# Designing a minibinder for a Brassica RNase H type-1 domain-containing protein

The binder covered a surface of its target, an RNase H type-1 domain-containing protein from Brassica, where a β-strand runs beside helical segments. Hydrophobic side chains sit there among basic and polar ones.

Target sequence: MYTDAAWNPSMMCAGLAWIIEDAESSSSHSAASSFVTSPLIAEILMTRNAMISALHCGINSLSVLSDSQVLINLVKSRGRHLQIAVLLNDIYLFFPLFNAIQFKFIPRLDNSRADSVAK

Starting binder, 92 residues: DVNFEILEFSARFDYDDDGYLVARGAARAEFEGTVYIVDFAYDGREERLDMSLYPESASPDDASFMVRRVPSLESADDVLAAVKDYIQIHFQ

Predicted structure:
């Protein structure tokens, strides 16, 4: 699953995008969120929404592909940042619902479709 | 199929205060001329195996990671199989 977020600091909002791919199909998803105070919060919201979408599709083994090593490290470290702890808590509560979930870094060039959808 | 070779594997098993299995360790694997480290930790209470993968020459802060549900972990061979499965998934 490819993921990206586009943050607008003037409007304090973000466009969120994810692409779910399997062997036979690909689907693009987008959402908008308001009251987004940083690009990192946008990335976390996108990740949370993408995991929910995957679970609704009955996906139990998920690869989250991200061009943000900062996001990957934050999720791995059980991020203790107070401002974002509530959002991260949902991500951690979702981990047992998957049989396996990985977070893998990809270069931004390899993430161009998700970036385009996020706008 | 992903072609790789396990160079080294180390696992330490213990029990927590409540009698649940815990395990920690690492593997060294070679893939396409590069040596990678796979660190792992198992929590028997949560039935959860955490693994992280990074090049030996890099920082662990540059790692990818996987969380996997493992209801029963009985031996070092079980952990090694899970590590091999992760390497296959990562490099596909």
């Amino acid at each position: 699953m490819y993921t990206d977020a586009a943050w607008n600091p003037s409007m304090m909002c973000a466009g969120l995008a994810w692409i779910i791919e399997d062997a036979e199909s690909s689907s693009s998803h987008s959402a908008a969120s308001s009251f987004v105070t940083s690009p990192l919060i946008a990335e976390i919201l996108m990740t949370r929404n993408a995991m929910i979408s995957a679970l609704h599709c009955g996906i139990n083994s998920l690869s989250v592909l991200s061009d943000s090593q900062v996001l990957i490290n934050l999720v791995k470290s059980r991020g203790r940042h107070l401002q974002i702890a509530v959002l991260l808590n949902d991500i951690y509560l979702f981990f047992p619902l998957f049989n396996a979930i990985q977070f893998k870094f990809i270069p931004r060039l390899d993430n161009s479709r998700a970036d385009s959808v996020a706008k | 199929d992903v072609n790789f070779e396990i160079l080294e594997f180390s696992a330490r098993f213990d029990y927590d205060d409540d009698g649940y299995l815990v395990a920690r360790g690492a593997a060294r694997a070679e893939f396409e001329g590069t040596v990678y480290i796979v660190d792992f930790a198992y929590d028997g209470r949560e039935e959860r195996l955490d693994m992280s993968l990074y090049p030996e020459s890099a920082s662990p802060d540059d790692a990818s990671f996987m969380v996997r549900r493992v209801p029963s972990l009985e031996s070092a061979d079980d952990v090694l199989a899970a590590v091999k499965d992760y390497i296959q998934i990562h490099f596909q």

All structures here, and every gain, loss or lack of effect, were estimated by computation rather than measured.

At the start, binder strand 5 paired with the target: F65, V67 and R69 made backbone hydrogen bonds to target F103, I101 and N99, respectively. Each trial altered the parent sequence, meaning the best design up to that point. Residues belong to the binder unless identified as the target's.

## Trial 1: D61T/A63Y/S64E/I89H

D61T/A63Y/S64E/I89H was expected to hurt. In the parent sequence, the loop backbone at D61 and A63 hydrogen-bonded to target N73 and Q69, S64 on strand 5 rested against target K104, and I89 on the helix grazed target S63 and Q102. The variant could not be placed reliably on the target, so the damaging substitution remained unidentified.

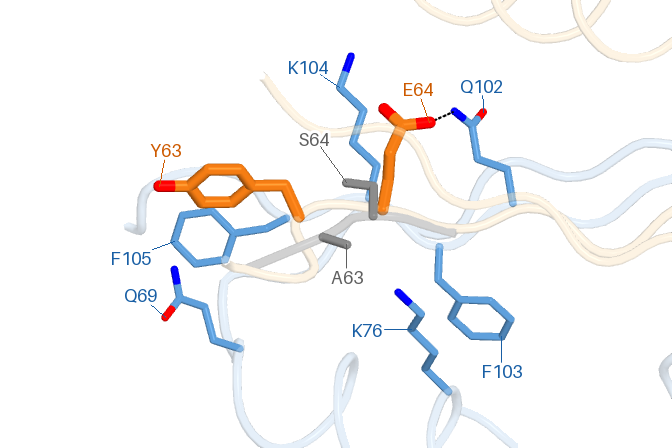
A63Y/S64E near target Q69, K76 and Q102 to F105, with old side chains gray, new ones orange and target residues blue. Throughout, dashed lines are the polar contacts of just the one model drawn; the description keeps to bonds found in a majority of the models.

## Trial 2: R48L/A63S/I89V

R48L/A63S/I89V was expected to help greatly and became the parent sequence. On strand 4, R48 had held a positive charge close to target R78, whereas L48 packed against target P96. S63 made only light contacts in place of the backbone bond to target Q69, V89 stayed peripheral, and D61 lost its bond to target N73. Relief of charge repulsion was a plausible cause, although R48L was never tested alone.

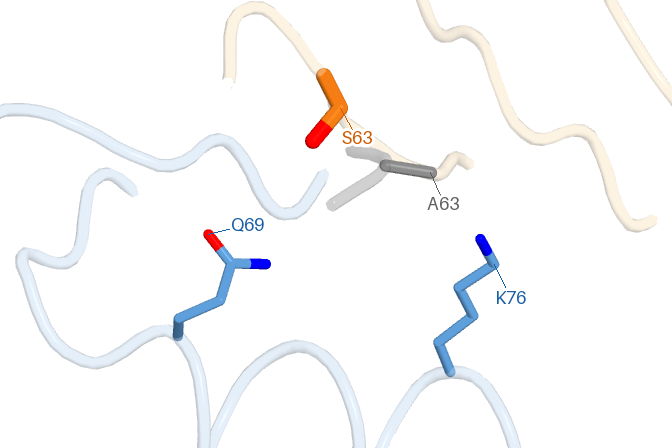
A63S beside target Q69 and K76.

## Trial 3: D50Q

On its own, D50Q was expected to hurt. D50 on strand 4 had formed a salt bridge with target R78. The neutral glutamine instead hydrogen-bonded to the backbone of target K76, and M66 lost its packing against target A100. This suggested that a complementary charge was worth more here than an ordinary hydrogen bond.

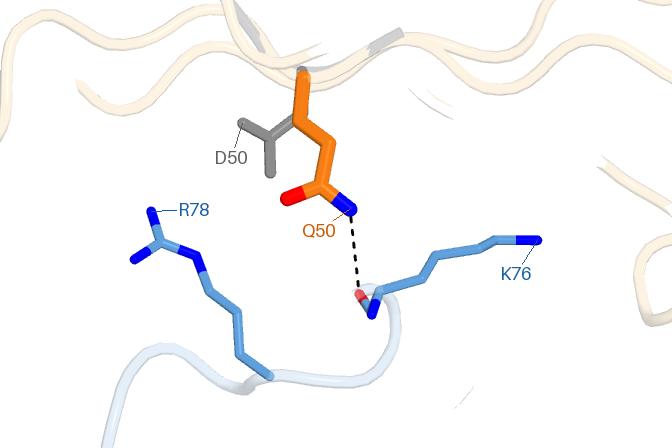
D50Q with target K76 and R78.

## Trial 4: R69V/Y86I/V89S

R69V/Y86I/V89S was expected to hurt badly. Besides pairing its backbone with target N99, R69 had made another hydrogen bond to that residue and lain against target P96. On the helix, Y86 had packed against target Q102, which V89 only brushed. No dependable complex emerged. Valine lacks arginine's reach and polar tip, but the helix substitutions may also have mattered.

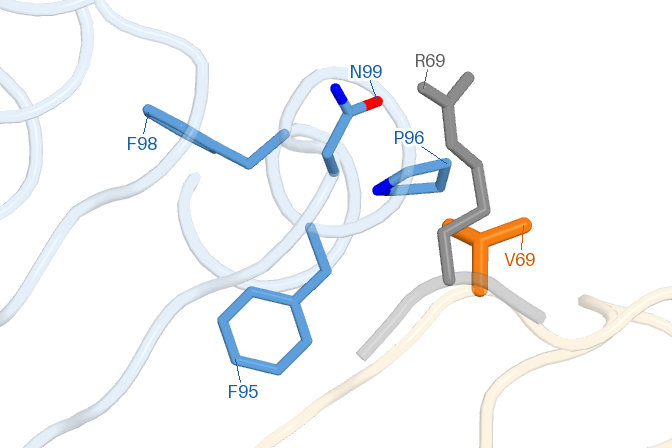
R69V near target F95, P96, F98 and N99.

## Trial 5: L48A/D50H/D61S/V67N

Together, L48A/D50H/D61S/V67N were expected to hurt. The short A48 lost contact with target P96, H50 replaced the salt bridge to target R78 with a hydrogen bond, and S61 only skimmed target F105, where D61 had packed. N67 preserved the strand pairing and the contact with target F95, though with a polar amide beside the ring. R69 also lost a hydrogen bond to target N99. Several modest losses probably added up.

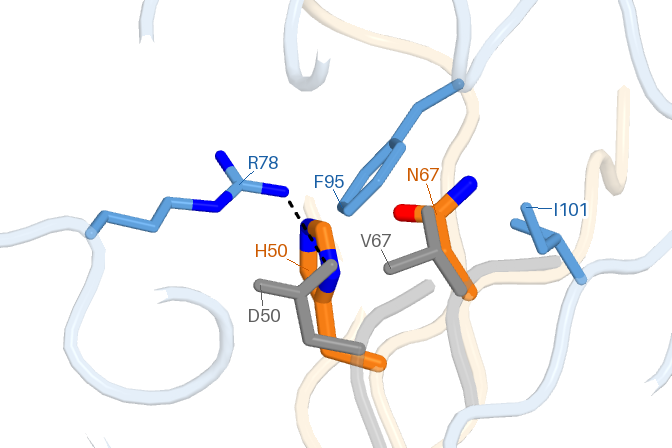
V67N/D50H with target R78, F95 and I101.

## Trial 6: S52E/F65M/H90T

S52E/F65M/H90T was expected to hurt severely. F65 had nestled among target I72, V75, K76 and F103. H90 on the helix had held target K104 through packing and a backbone hydrogen bond, while S52 on strand 4 scarcely reached target K76. Flexible methionine may fill the F65 site less well than a flat ring, but the variant's position was too uncertain to show this.

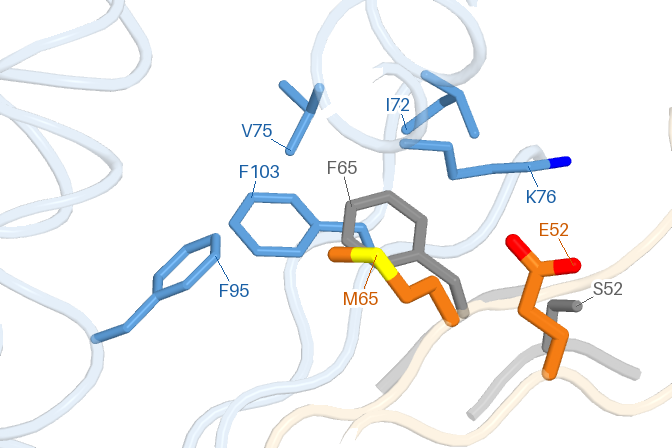
F65M/S52E near target I72, V75, K76, F95 and F103.

## Trial 7: F65I/R68Q/Y86N

The combination F65I/R68Q/Y86N was expected to hurt a great deal. It removed aromatic rings from the hydrophobic site around target F103 and from the helix contact with target Q102. R68 had touched target N99 and A100 only lightly. With no trustworthy bound arrangement to inspect, lost aromatic packing remained just a likely explanation.

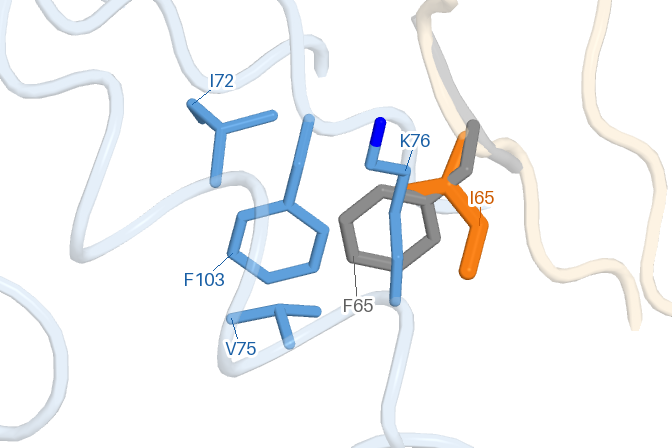
F65I among target I72, V75, K76 and F103.

## Trial 8: D50Y/S63D/M66I/H90W

D50Y/S63D/M66I/H90W was expected to hurt substantially. Tyrosine removed the charge that had paired with target R78, and aspartate added one to a lightly engaged loop. M66 had lain across target A100 and Q102, and H90 against target K104; both changed shape. The modelled complex was unreliable, and these effects could not be separated.

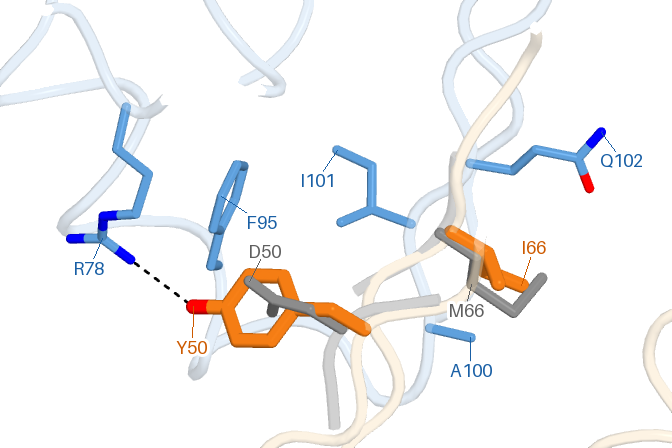
M66I/D50Y with target R78, F95, A100, I101 and Q102.

## Trial 9: V22I/A58G/V67A

V22I/A58G/V67A was expected to hurt sharply. Positions 22 and 58 had no lasting target contact before or after. A67 still paired with target I101 and touched target F95, but its neighbours rearranged: F65 exchanged target I72 for F95, M66 left target A100, and P60 gained target Q69. The smaller alanine may have left the interface underfilled, though the other substitutions could have affected the binder's fold.

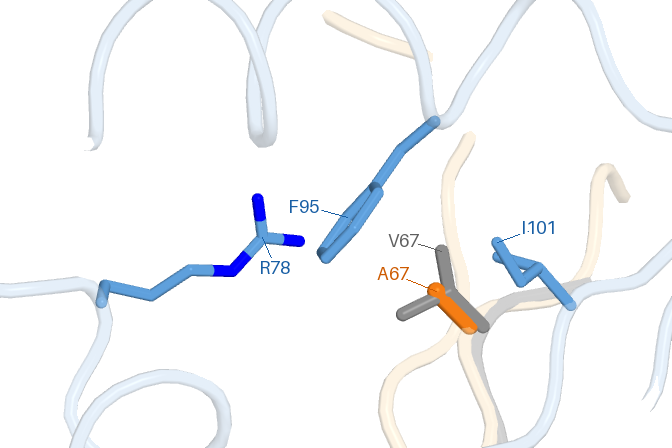
V67A beside target R78, F95 and I101.

## Trial 10: S64W/V67Q/H90Y

As a set, S64W/V67Q/H90Y was expected to hurt greatly. The small S64 had hydrogen-bonded to target Q102 and, like H90, packed against target K104. V67 had met target F95. Tryptophan may have crowded the strand, and polar glutamine may have suited the aromatic surface poorly, but no credible placement was available to check either idea.

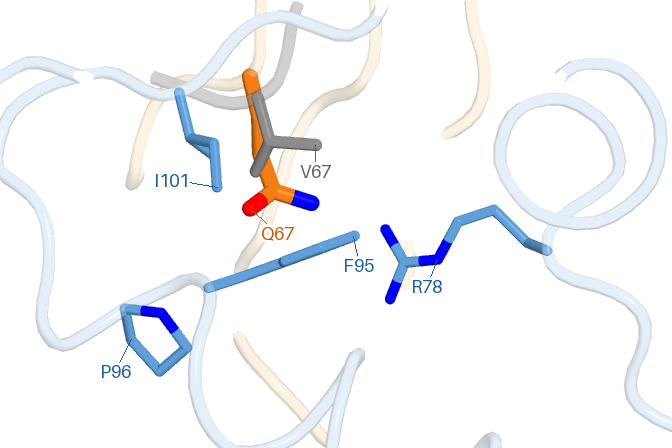
V67Q near target R78, F95, P96 and I101.

## Trial 11: D50P/D61M/F65W/V67A

D50P/D61M/F65W/V67A was expected to hurt heavily. Proline removed the charge facing target R78 and, lacking a backbone NH, may have disturbed strand 4. The other substitutions altered the loop contact with target F105, enlarged the ring beside target F103 and shrank the side chain against target F95. The new contacts could not be established.

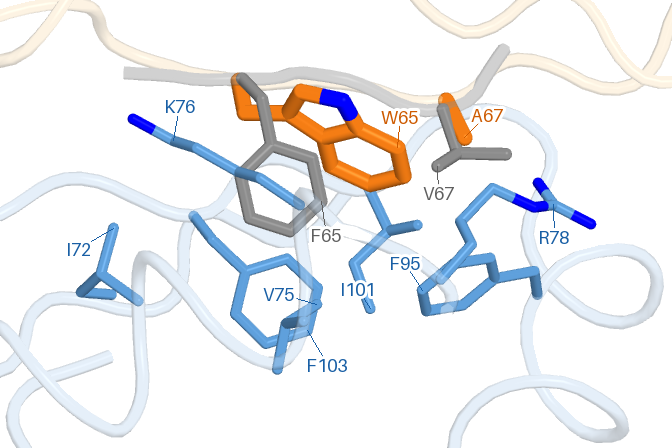
F65W/V67A with target I72, V75, K76, F95, I101 and F103.

## Trial 12: D50L/S52T/S64R/F65M

The substitutions D50L/S52T/S64R/F65M were expected to hurt badly. They removed both the acidic partner of target R78 and the F65 ring, and put a positive charge where S64 had lain against target K104. S52 had been marginal. The binding geometry was unresolved, so poorer charge matching and poorer packing were both possible causes.

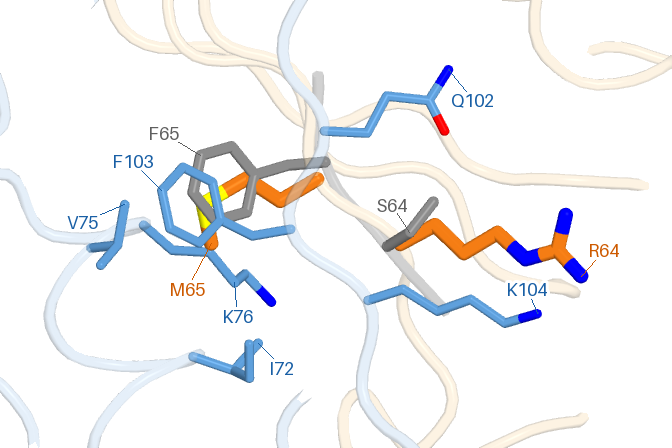
F65M/S64R near target I72, V75, K76 and Q102 to K104.

## Trial 13: R24K

R24K was expected to help, and it joined the parent sequence. Neither arginine nor lysine at this strand 2 position made a persistent contact with the target, and the charge was conserved. The contacts did not explain the gain.

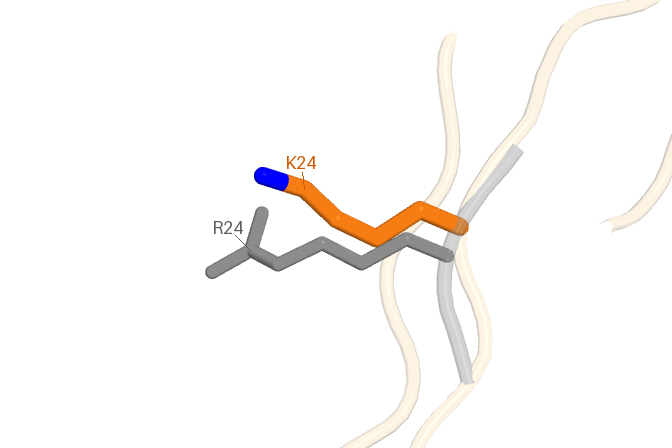
R24K, with no target residue near enough to be drawn.

## Trial 14: R68M

The single substitution R68M was expected to hurt greatly. R68 on strand 5 had packed against target A100, whereas methionine only grazed target N99 and A100. The substitution also removed a positive charge, but the small change in contacts did not readily account for so large an effect.

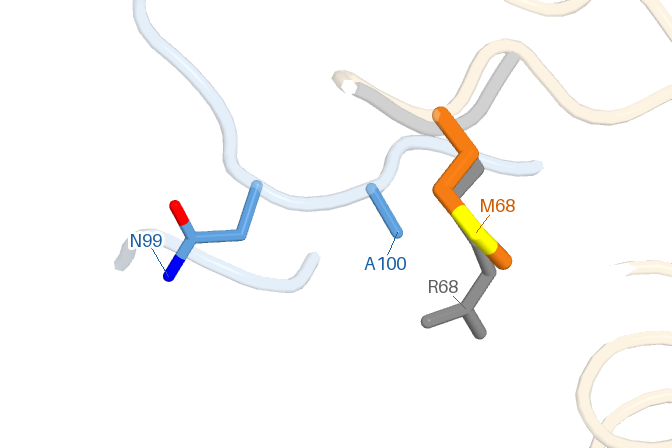
R68M beside target N99 and A100.

## Trial 15: L48W

L48W was expected to hurt severely. Tryptophan kept leucine's contact with target P96 and also reached target F95, while M66 lost its packing against target A100. The bulky ring may have shifted how the neighbouring strand sat, so touching more of the target did not make a better design.

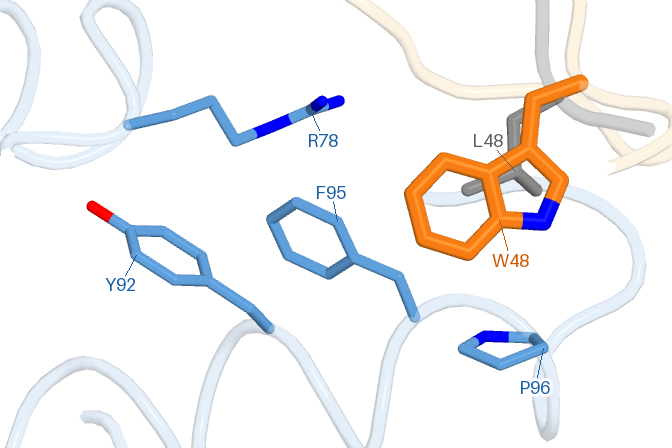
L48W with target R78, Y92, F95 and P96.

## Trial 16: F65D/V67L/H90S

F65D/V67L/H90S was expected to hurt by a wide margin. Aspartate put a charge where phenylalanine had met target I72, V75 and F103, and burying a charge among such residues is usually costly. The side chains facing target F95 and K104 changed too. Without a convincing model of the complex, no single cause could be assigned.

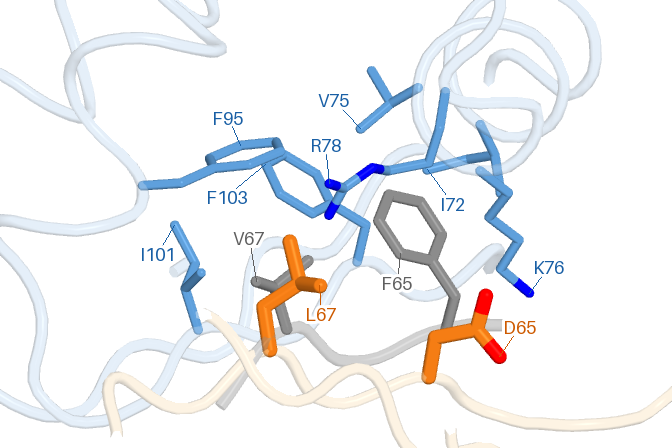
F65D/V67L near target I72, V75, K76, F95, I101 and F103.

## Trial 17: D62E

D62E was expected to make little difference and was not kept. D62, in the loop before strand 5, had no stable target contact, and the longer glutamate just brushed target Q69. That fitted a conservative substitution at the rim of the interface.

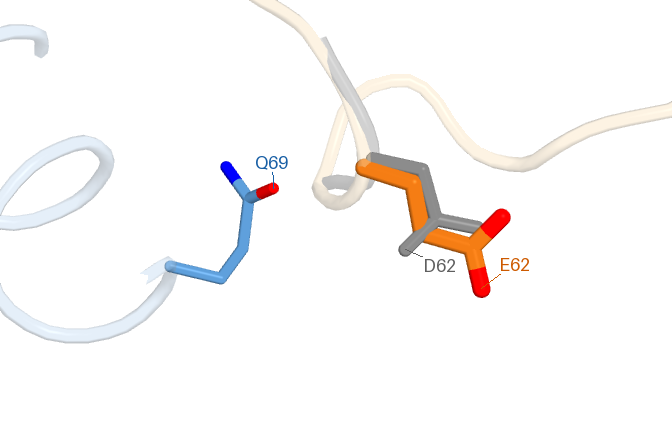
D62E beside target Q69.

## Trial 18: A41S/R68M/A76E/H90Y

A41S/R68M/A76E/H90Y was expected to help greatly and was carried forward. Position 41 on strand 3 and position 76 on the helix had no sustained target contact in either form. Y90 retained histidine's packing and backbone hydrogen bond with target K104, while M68 again reduced the packing against target A100 to a light touch.

Because R68M alone had been strongly unfavorable in the same parent sequence, its companions presumably outweighed or altered its effect. None of them was isolated, and H90Y had also appeared in the unfavorable trial 10. Contacts at the substituted positions left the gain unexplained.

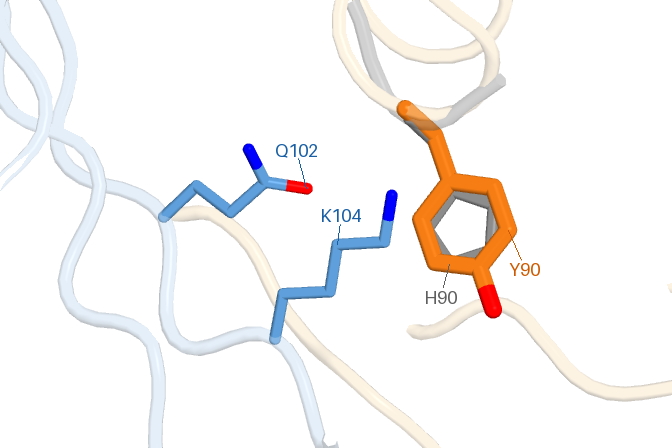
H90Y with target Q102 and K104.

## What this target wants from a binder

The best design came from trial 18. It carried R24K/A41S/R48L/A63S/R68M/A76E/I89V/H90Y and was predicted to be far better than the start, with a confidently modelled interface.

Final sequence: DVNFEILEFSARFDYDDDGYLVAKGAARAEFEGTVYIVDFSYDGREELLDMSLYPESASPDDSSFMVMRVPSLESEDDVLAAVKDYIQVYFQ

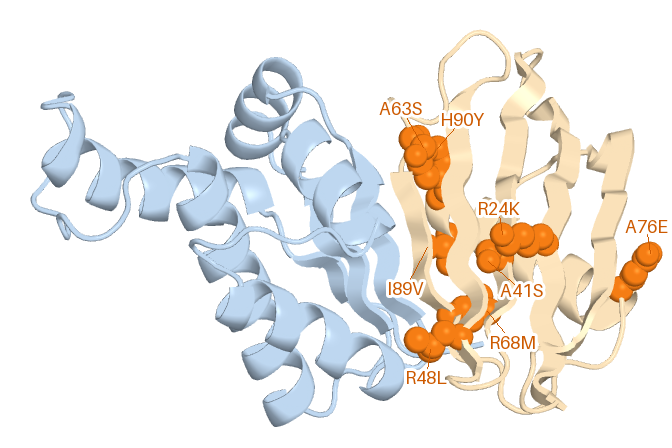
The whole final complex, with the target pale blue, the binder pale orange and side chains that differ from the start as orange spheres.

The predictions favored a binder strand paired with target N99, I101 and F103. Along it, they favored phenylalanine at 65 against target I72, V75, K76 and F103, valine at 67 against target F95, methionine at 66 over target A100 and Q102, a small serine at 64, and arginine at 69 bonding to target P96 and N99. Aromatic helix residues at 86 and 90 covered target Q102 and K104, while the loop backbone at 60, 61 and 63 bonded to target K76, N73 and Q69. These side-chain preferences rested on combined substitutions and retained contacts, so each remained tentative.

Single substitutions gave clearer evidence on strand 4, where the predictions favored an acidic residue at 50 for target R78, and a medium-sized hydrophobic residue over a bulky one at 48 for target P96. They disfavored neutralizing position 50, as well as combinations that replaced F65 or made position 67 smaller or polar. A positive charge at 48, next to target R78, also appeared best avoided.